Mutating a nanobody against a RelE/ParE family toxin

The target was a type II toxin-antitoxin system RelE/ParE family toxin from the Bacteroidota/Chlorobiota group.

Target sequence: MKPKFEVVFLEQAIDFMSKLDAKAKNKIYYNLDKAKLENDPKLFKKLTDDIWEFRTLYKGIQYRLFAFWDKTDKIETLVLSTHGMVKKVSKVPKSEIEKALKIRAEYFDE

Starting nanobody, numbered sequentially along the chain: EVQLVESGGGVVQPGGSLRLSCAASGFALNKRISYWYRQAAGIERELIAAISRSGSIMYVDSVKGRFTISRDNSENTMYLQMNSLRAEDTGLYYCATFRRRRRNSEPFYWGQGTLVTVSS

This is the structural model for those sequences.
């Protein structure tokens, strides 16, 4: 079965994943694989026109990775661009969204 | 000119070990995010491990505990130590580095690959 999109991990997403407990990390991988095959609106939240949040709930903790879509090719790529958050949080700080937008601009050489 | 050259592939029995190398030229390896991918026959290329510029490491679940990625900045070379090899690890192994997507260019620079065959 072919996935609906590919996934790329950038610097801060790799750093975040490297520090996670093994079971939480495995749940994130499971959700990424599931999202490649089926749409699940619980896994994604649109933060701006260009920035999305990929979300995994595990043992009451919301793990969050900021992401953007690369639609340049026929197969879309979900680019996991910045760190995630593991704490219960009410609102994503504006500075984190701005950081994600800067990383996206650099990815597209803008 | 940026170049990645994989080596160290070969034929090995199940349970065996191999060490792959990815020699980089034209850039400093620690200045780019680097990845190992593999491709089995009839299957799309899949990520197996990554090392960030700062040295943070991630593995996909299927290779965790068996494979180890490392980087030697003085040799400008990335390694993949593969232990407890299984038949399903057979495939062409690529190293890749991220280079930004400029217009319609590919976002990665790829090596040519090194073949790993695990068979009795």
């Amino acid at each position: 079965m072919k996935p609906k999109f590919e996934v790329v991990f950038l610097e801060q997403a790799i750093d975040f994943m490297s520090k996670l407990d093994a079971k939480a990390k495995n749940k994130i991988y499971y959700n990424l694989d599931k999202a490649k095959l089926e749409n699940d609106p619980k896994l994604f939240k649109k933060l701006t026109d260009d920035i999305w949040e990929f979300r995994t709930l595990y043992k009451g903790i919301q793990y969050r990775l900021f992401a953007f879509w690369d639609k340049t090719d026929k197969i879309e790529t979900l680019v996991l661009s910045t760190h995630g958050m593991v704490k219960k949080v009410s609102k994503v700080p504006k500075s984190e969204i701005e950081k994600a937008l800067k990383i996206r601009a650099e990815y597209f050489d803008e | 000119e940026v170049q990645l050259v994989e080596s160290g592939g070969g034929v090995v029995q199940p349970g065996g070990s191999l060490r792959l190398s990815c020699a980089a030229s034209g850039f400093a390896l620690n200045k780019r995010i680097s990845y190992w991918y593999r491709q089995a026959a009839g299957i799309e290329r899949e990520l197996i491990a990554a090392i960030s510029r700062s040295g943070s490491i991630m593995y996909v679940d299927s290779v965790k505990g068996r494979f180890t990625i490392s980087r030697d900045n003085s040799e400008n070379t990335m390694y993949l130590q593969m232990n407890s090899l299984r038949a399903e690890d057979t495939g062409l192994y690529y190293c890749a580095t991220f280079r930004r997507r400029r217009r319609n260019s590919e976002p990665f620079y790829w090596g040519q690959g090194t073949l790993v065959t695990v068979s009795s």

All structures and binding outcomes here were predicted computationally, and none was measured.

The first candidate, S56->T + I57->T + F108->L, was predicted to bind less avidly than its parent, the starting nanobody. In CDR2, T56 kept the hydrogen bond to target D15 but stopped packing against it, while position 57 stayed peripheral. In CDR3, leucine rested on target V8 as phenylalanine had. The cost may have come partly from elsewhere, since binder S54 lost a hydrogen bond to target E11.

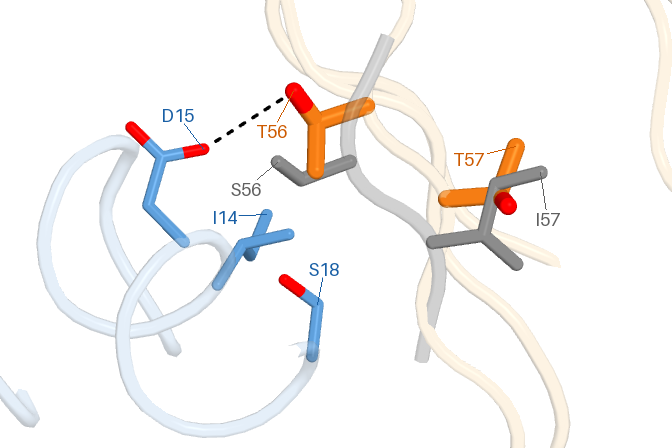
S56->T + I57->T near target I14, D15 and S18, with old side chains gray, new ones orange and target residues blue. Only one of the repeated predictions is pictured each time, with dashes for its possible hydrogen bonds; the text counts only contacts that most of the models share.

With S52->K + S54->N + R103->W in the binder, predicted affinity fell sharply. Both serines had hydrogen bonded to target E11, and S52 also met target D15 and I14, whereas R103 had no steady partner. The candidate could not be placed reliably. Lysine might seem suited to acidic neighbors, but it may have been too long for the serine's space.

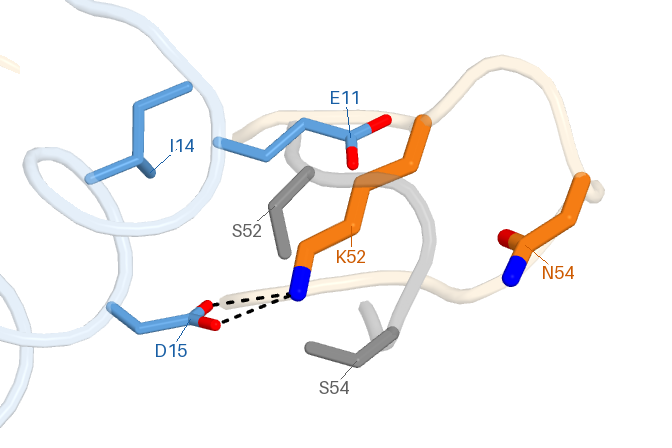
S52->K + S54->N beside target E11, I14 and D15.

The S56->V + I57->T + M58->I candidate was expected to bind more weakly than the parent. Valine, lacking a hydroxyl, gave up the hydrogen bond to target D15 and leaned on target I14. I58 kept methionine's hydrophobic contacts with target F9, I14 and M17 while exchanging Y29 for S18. The missing hydrogen bond was a plausible cost, though no mutation was tested alone.

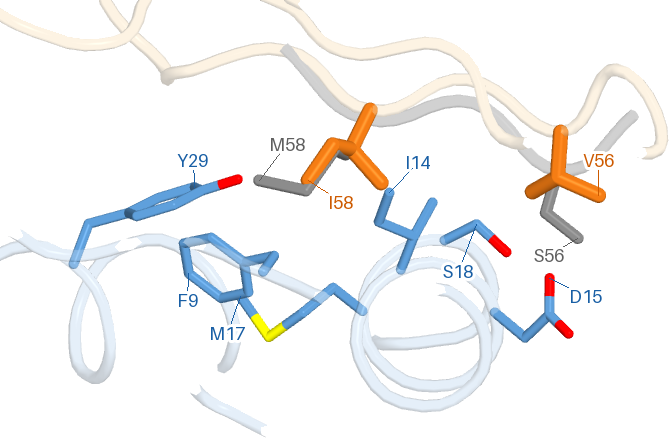
M58->I + S56->V with target F9, I14, D15, M17, S18 and Y29.

According to the model, Y35->R + S54->D + R101->S greatly decreased binding. No dependable pose emerged, but the parent showed what was at stake. Binder Y35 had hydrogen bonded to the backbone of target F9, and R101 had formed salt bridges with target D70 and D73 while lying against T72, Y107 and F108. Aspartate at 54 would also have brought negative charge toward target E11.

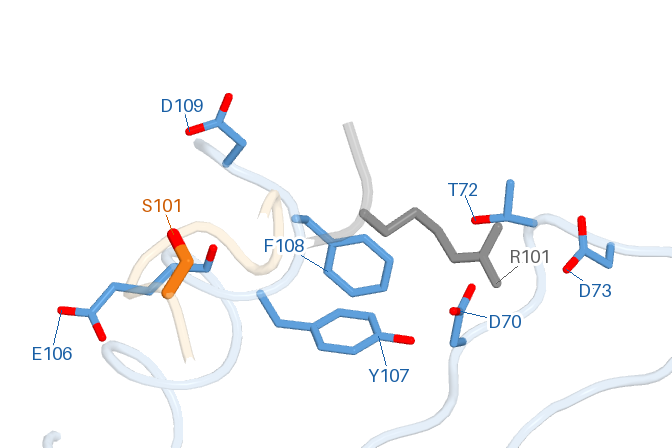
R101->S laid onto the parent's pose, near target D70, D73, Y107 and F108.

The S56->T + I57->F + N104->Y candidate showed much poorer predicted binding. It had no convincing placement, and the old contacts did not explain why. Threonine had already proved able to hydrogen bond to target D15, and the two residues that became aromatic had only grazed the target.

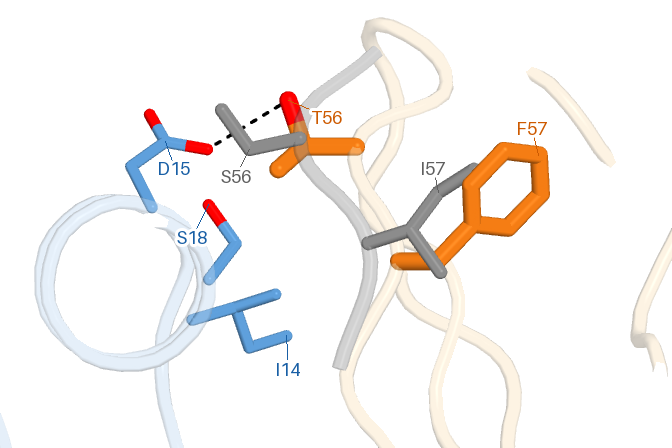
S56->T + I57->F beside target I14, D15 and S18.

The binder with Y35->F + S54->D + R100->S was predicted to bind far less avidly than the parent. With its pose uncertain, the reasons could only be inferred. Phenylalanine lacked tyrosine's hydroxyl for bonding to the backbone of target F9, serine could not replace R100's salt bridge to target D109, and aspartate again risked repelling target E11.

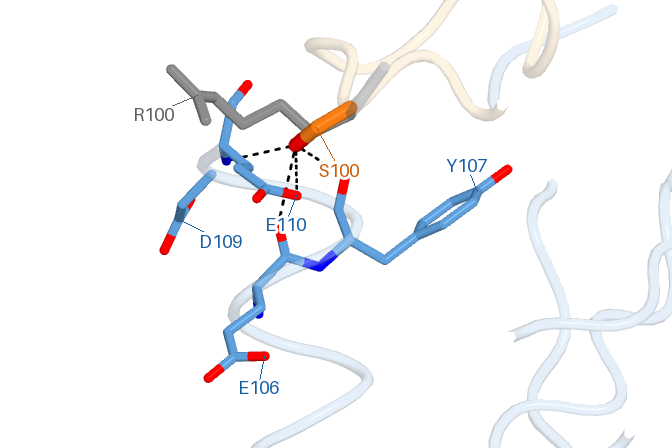
R100->S near target Y107, D109 and E110.

When S56->H + I57->T + R101->N went into the binder, computed affinity dropped steeply. Histidine preserved both the hydrogen bond and the packing with target D15. Asparagine at 101, short and neutral, lost the salt bridges to target D70 and D73 and the aromatic packing, and merely brushed target E110. That made it the likeliest cause.

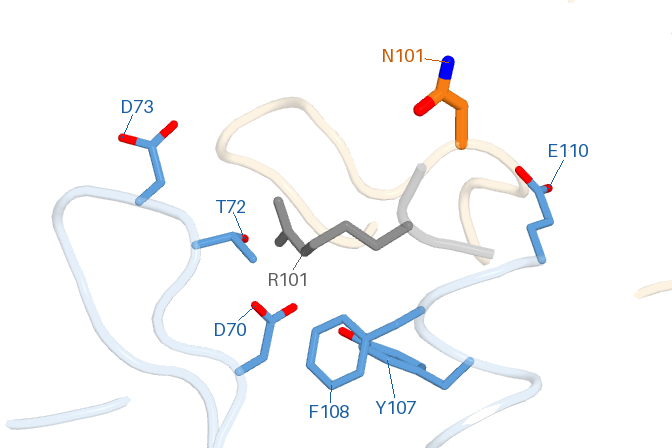
R101->N with target D70, D73, Y107, F108 and E110.

The S52->F + I57->V + R101->K candidate was expected to bind much more weakly than the parent. No trustworthy pose was found. Lysine retained the charge at 101, though not arginine's flat hydrogen bonding group. Phenylalanine at 52 removed the hydroxyl that had engaged target E11 and D15, and its ring may have crowded that helix.

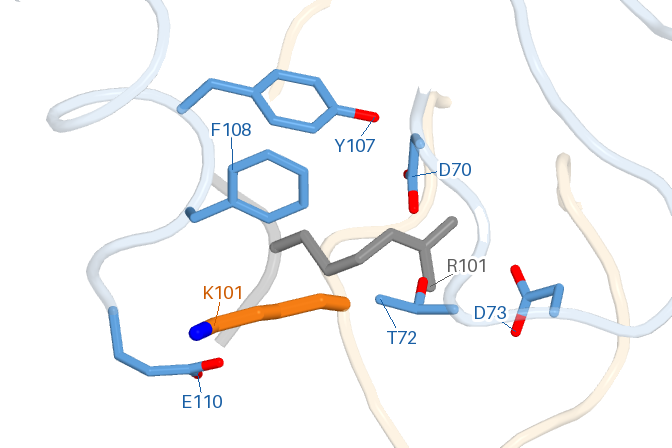
R101->K near target D70, T72, D73 and Y107.

In the model, I33->V + R101->F + R103->K decreased binding. The smaller V33, in CDR1, held on to target E11 but no longer reached L10. F101 still packed against target T72, Y107 and F108, but could make no salt bridges. Binder S52 also let go of target E11 and I14, so the damage may have been spread across the loops.

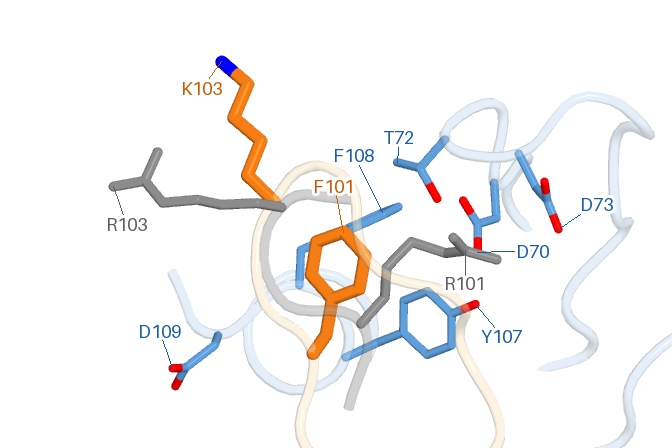
R101->F + R103->K with target D70, T72, D73, Y107 and F108.

The M58->Y + R100->V + F108->Y candidate showed poorer computed binding. Y58 touched target M17 and K25, abandoning F9, I14 and Y29, which suggested that a rigid ring fitted this patch less well than an aliphatic chain. In addition, V100 lost the salt bridge to target D109, and binder Y108 came away from target V8.

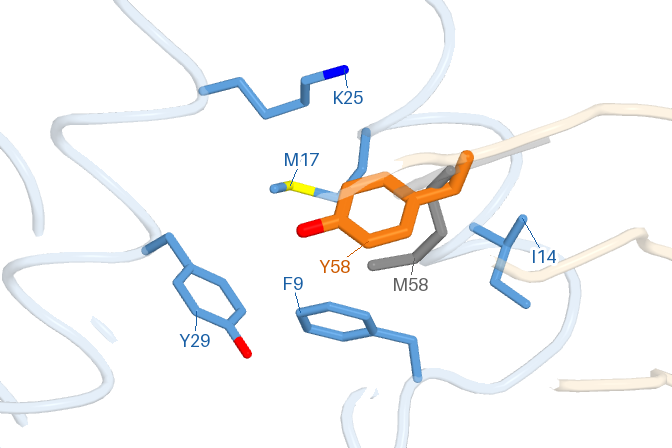
M58->Y among target F9, I14, M17, K25 and Y29.

The binder with S54->A + M58->I + F98->L was predicted to bind more avidly, and it became the new parent. A54 kept its backbone hydrogen bond to target E11, so the serine hydroxyl appeared dispensable. I58 covered target F9, I14, M17 and S18, as it had in a losing candidate, while L98 only skimmed target L10 and Y107, where phenylalanine had packed. Binder R101 gained a hydrogen bond to target T72 but lost its salt bridge to D73. These exchanges did not clearly explain the gain.

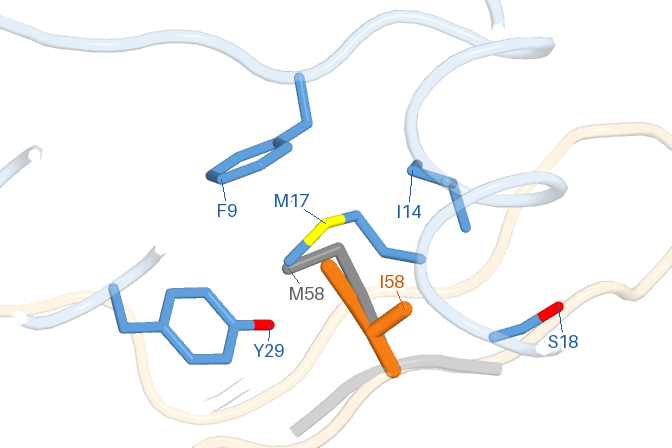
M58->I among target F9, I14, M17, S18 and Y29.

With I33->L + R101->N + E106->S added to this parent, predicted affinity fell. L33 kept the contacts with target L10 and E11, and the backbone of S106 gained a hydrogen bond to target D73. Asparagine at 101 again surrendered the salt bridge to target D70 and the aromatic packing, which probably outweighed that addition.

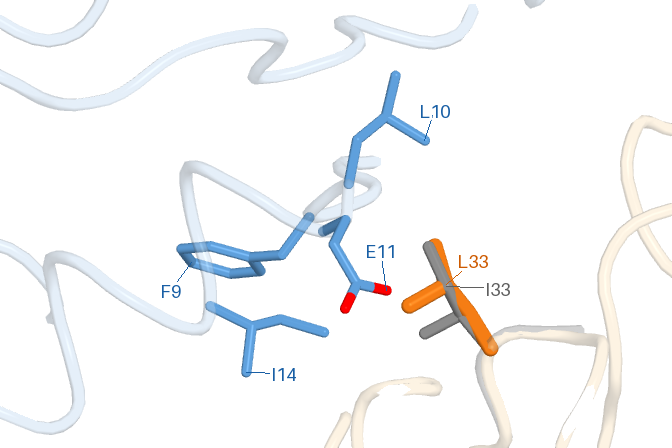
I33->L beside target F9, L10, E11 and I14.

The S52->Y + I58->V + L98->I candidate was expected to bind far more weakly than the parent. It could not be positioned with confidence. The changes at 58 and 98 were conservative, so suspicion fell on the tyrosine, another bulky replacement for the serine that had sat against target E11 and I14.

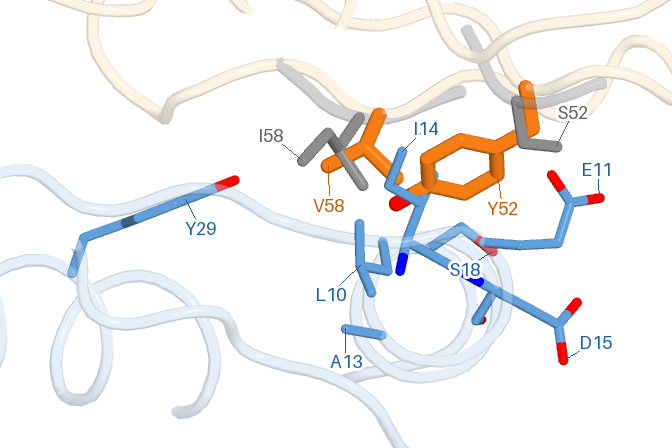
S52->Y + I58->V laid onto the parent's pose, near target E11, I14, D15 and S18.

According to the model, R103->E + E106->P + F108->L increased binding, and all three mutations were carried forward. P106 packed against target D73, which the glutamate had scarcely touched. Removing a negative charge near that aspartate may have helped, as may stiffening the loop. E103 had no steady partner, L108 kept the contact with target V8, and binder L98 settled onto target L10.

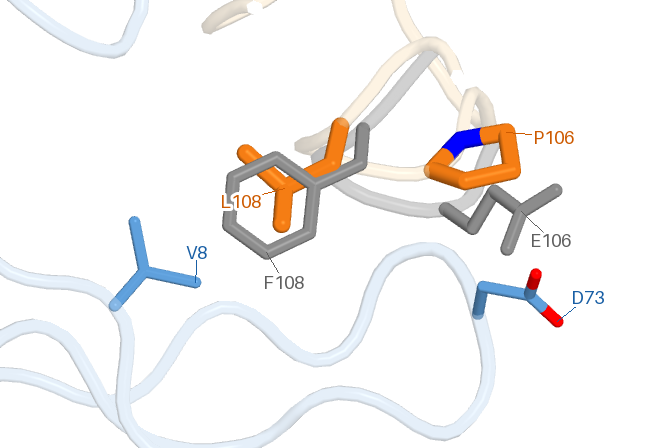
F108->L + E106->P with target V8 and D73.

The I33->Y + S52->G + A54->L candidate showed much poorer predicted binding. Y33 and L54 both packed against target E11, but glycine lost serine's hydrogen bond to it. Binder R53 also lost its salt bridge to that glutamate, and S56 its hydrogen bond to target D15. Extra packing apparently could not pay for the weakened polar network.

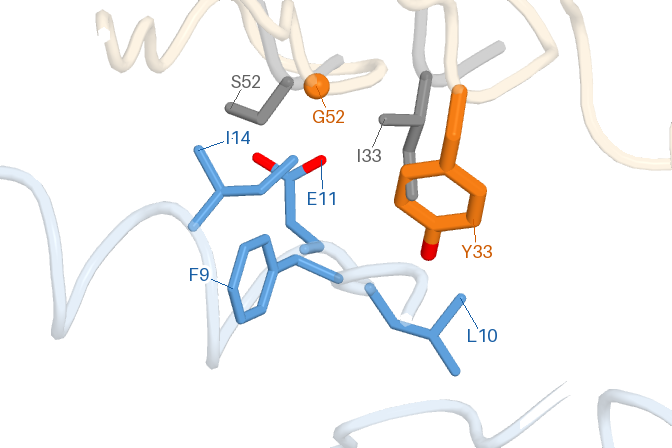
I33->Y + S52->G beside target F9, L10, E11 and I14.

The binder with S52->V + N104->K + P106->K was predicted to bind far less avidly than the parent. K104 found no steady partner, and K106 still lay against target D73. V52 touched target E11 and I14 without hydrogen bonding, and the backbones of binder R53 and A54 lost their bonds to that glutamate too. Even a modestly larger, nonpolar residue at 52 seemed to disturb the turn.

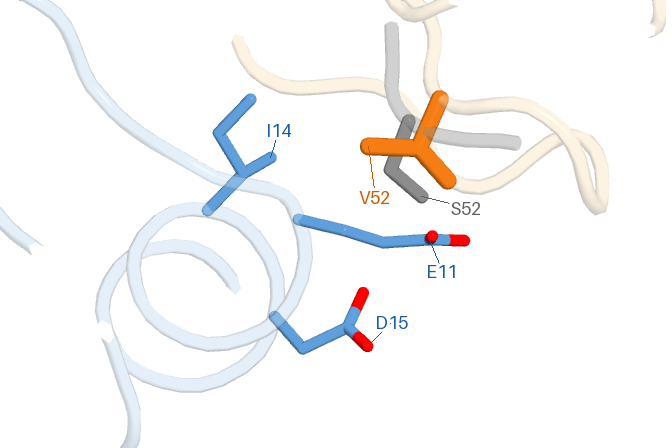
S52->V near target E11, I14 and D15.

The I33->Y + I58->M + S105->R candidate was expected to bind much more weakly than the parent. Y33 added a hydrogen bond to the backbone of target E11, M58 reached target F9 and Y29 while leaving S18, and R105's backbone bonded to target T72. Binder R99 took over R101's links to target D70 and T72, while L98 slipped off target L10. The contacts did not account for so large a drop.

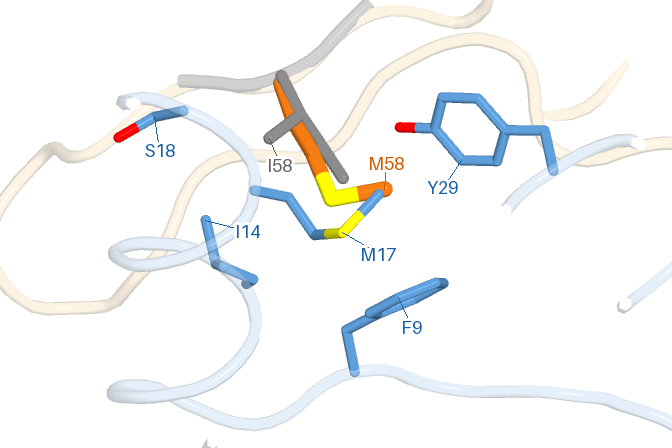
I58->M among target F9, I14, M17, S18 and Y29.

In the model, R32->H + S56->T + R100->P increased binding, and this candidate replaced the parent. T56 kept the hydrogen bond to target D15 and packed against I14, a pairing suited to a side chain with both a hydroxyl and a methyl. Positions 32 and 100 had no steady contacts before or after, but the pose shifted. Binder Y35 and L98 gained target V8, binder Y37 met target E6, and binder E44 escaped that glutamate's like charge. L98 left target L10, and R101 lost its salt bridge to target D70. Since S56->T had also appeared in losing candidates, the gain could be assigned only to the combination.

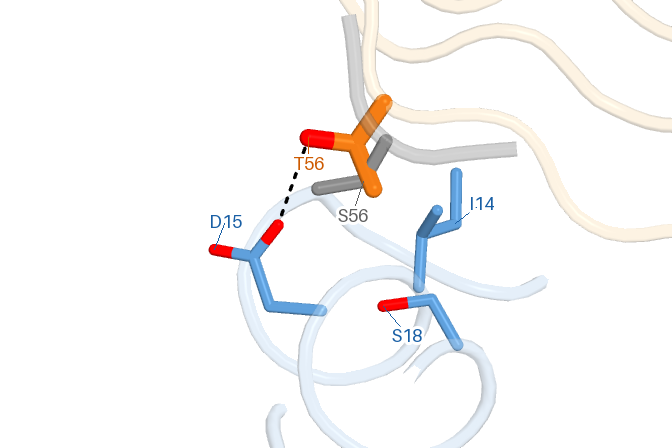
S56->T beside target I14, D15 and S18.

That candidate was the best overall, with a confidently modelled interface and far better predicted binding than the start. It carried R32->H + S54->A + S56->T + M58->I + F98->L + R100->P + R103->E + E106->P + F108->L.

Final sequence: EVQLVESGGGVVQPGGSLRLSCAASGFALNKHISYWYRQAAGIERELIAAISRAGTIIYVDSVKGRFTISRDNSENTMYLQMNSLRAEDTGLYYCATLRPRRENSPPLYWGQGTLVTVSS

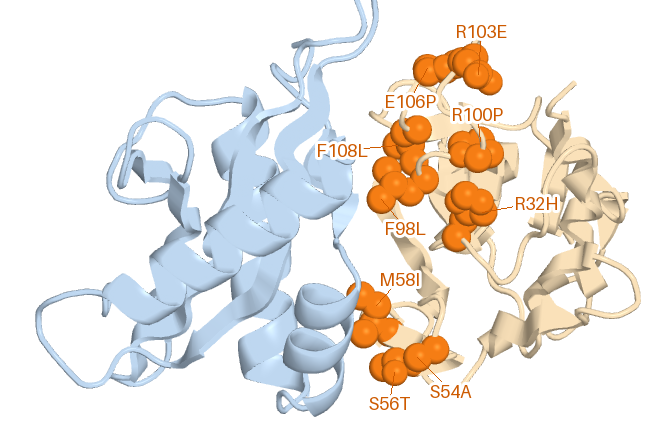
The whole final complex, with the target pale blue, the binder pale orange and side chains that differ from the start as orange spheres.

The predictions favored a compact CDR2 turn around target E11, with binder S52 supplying a hydrogen bond, R53 a salt bridge, and the backbones of 53 and 54 further bonds. Alanine sufficed at 54, and serine or threonine at 56 served target D15. They also favored aliphatic packing, with binder I58 on target F9, I14 and M17, and binder I33 on target L10 and E11. Binder Y35 and Y37 bonded to the backbone of the neighboring target strand.

In CDR3, the favored design put L98 on target V8, L80 and Y107, P107 and L108 on target L78, and R99 against target Y107, with prolines at 100 and 106. Arginine remained the safest choice at 101, since every candidate replacing it lost ground, although it was not among the final contacts.

The predictions argued most strongly against replacing S52, and also against aspartate at 54, tyrosine at 33 or 58, and the loss of Y35. Because mutations always came in groups, each of these warnings was an inference from combinations.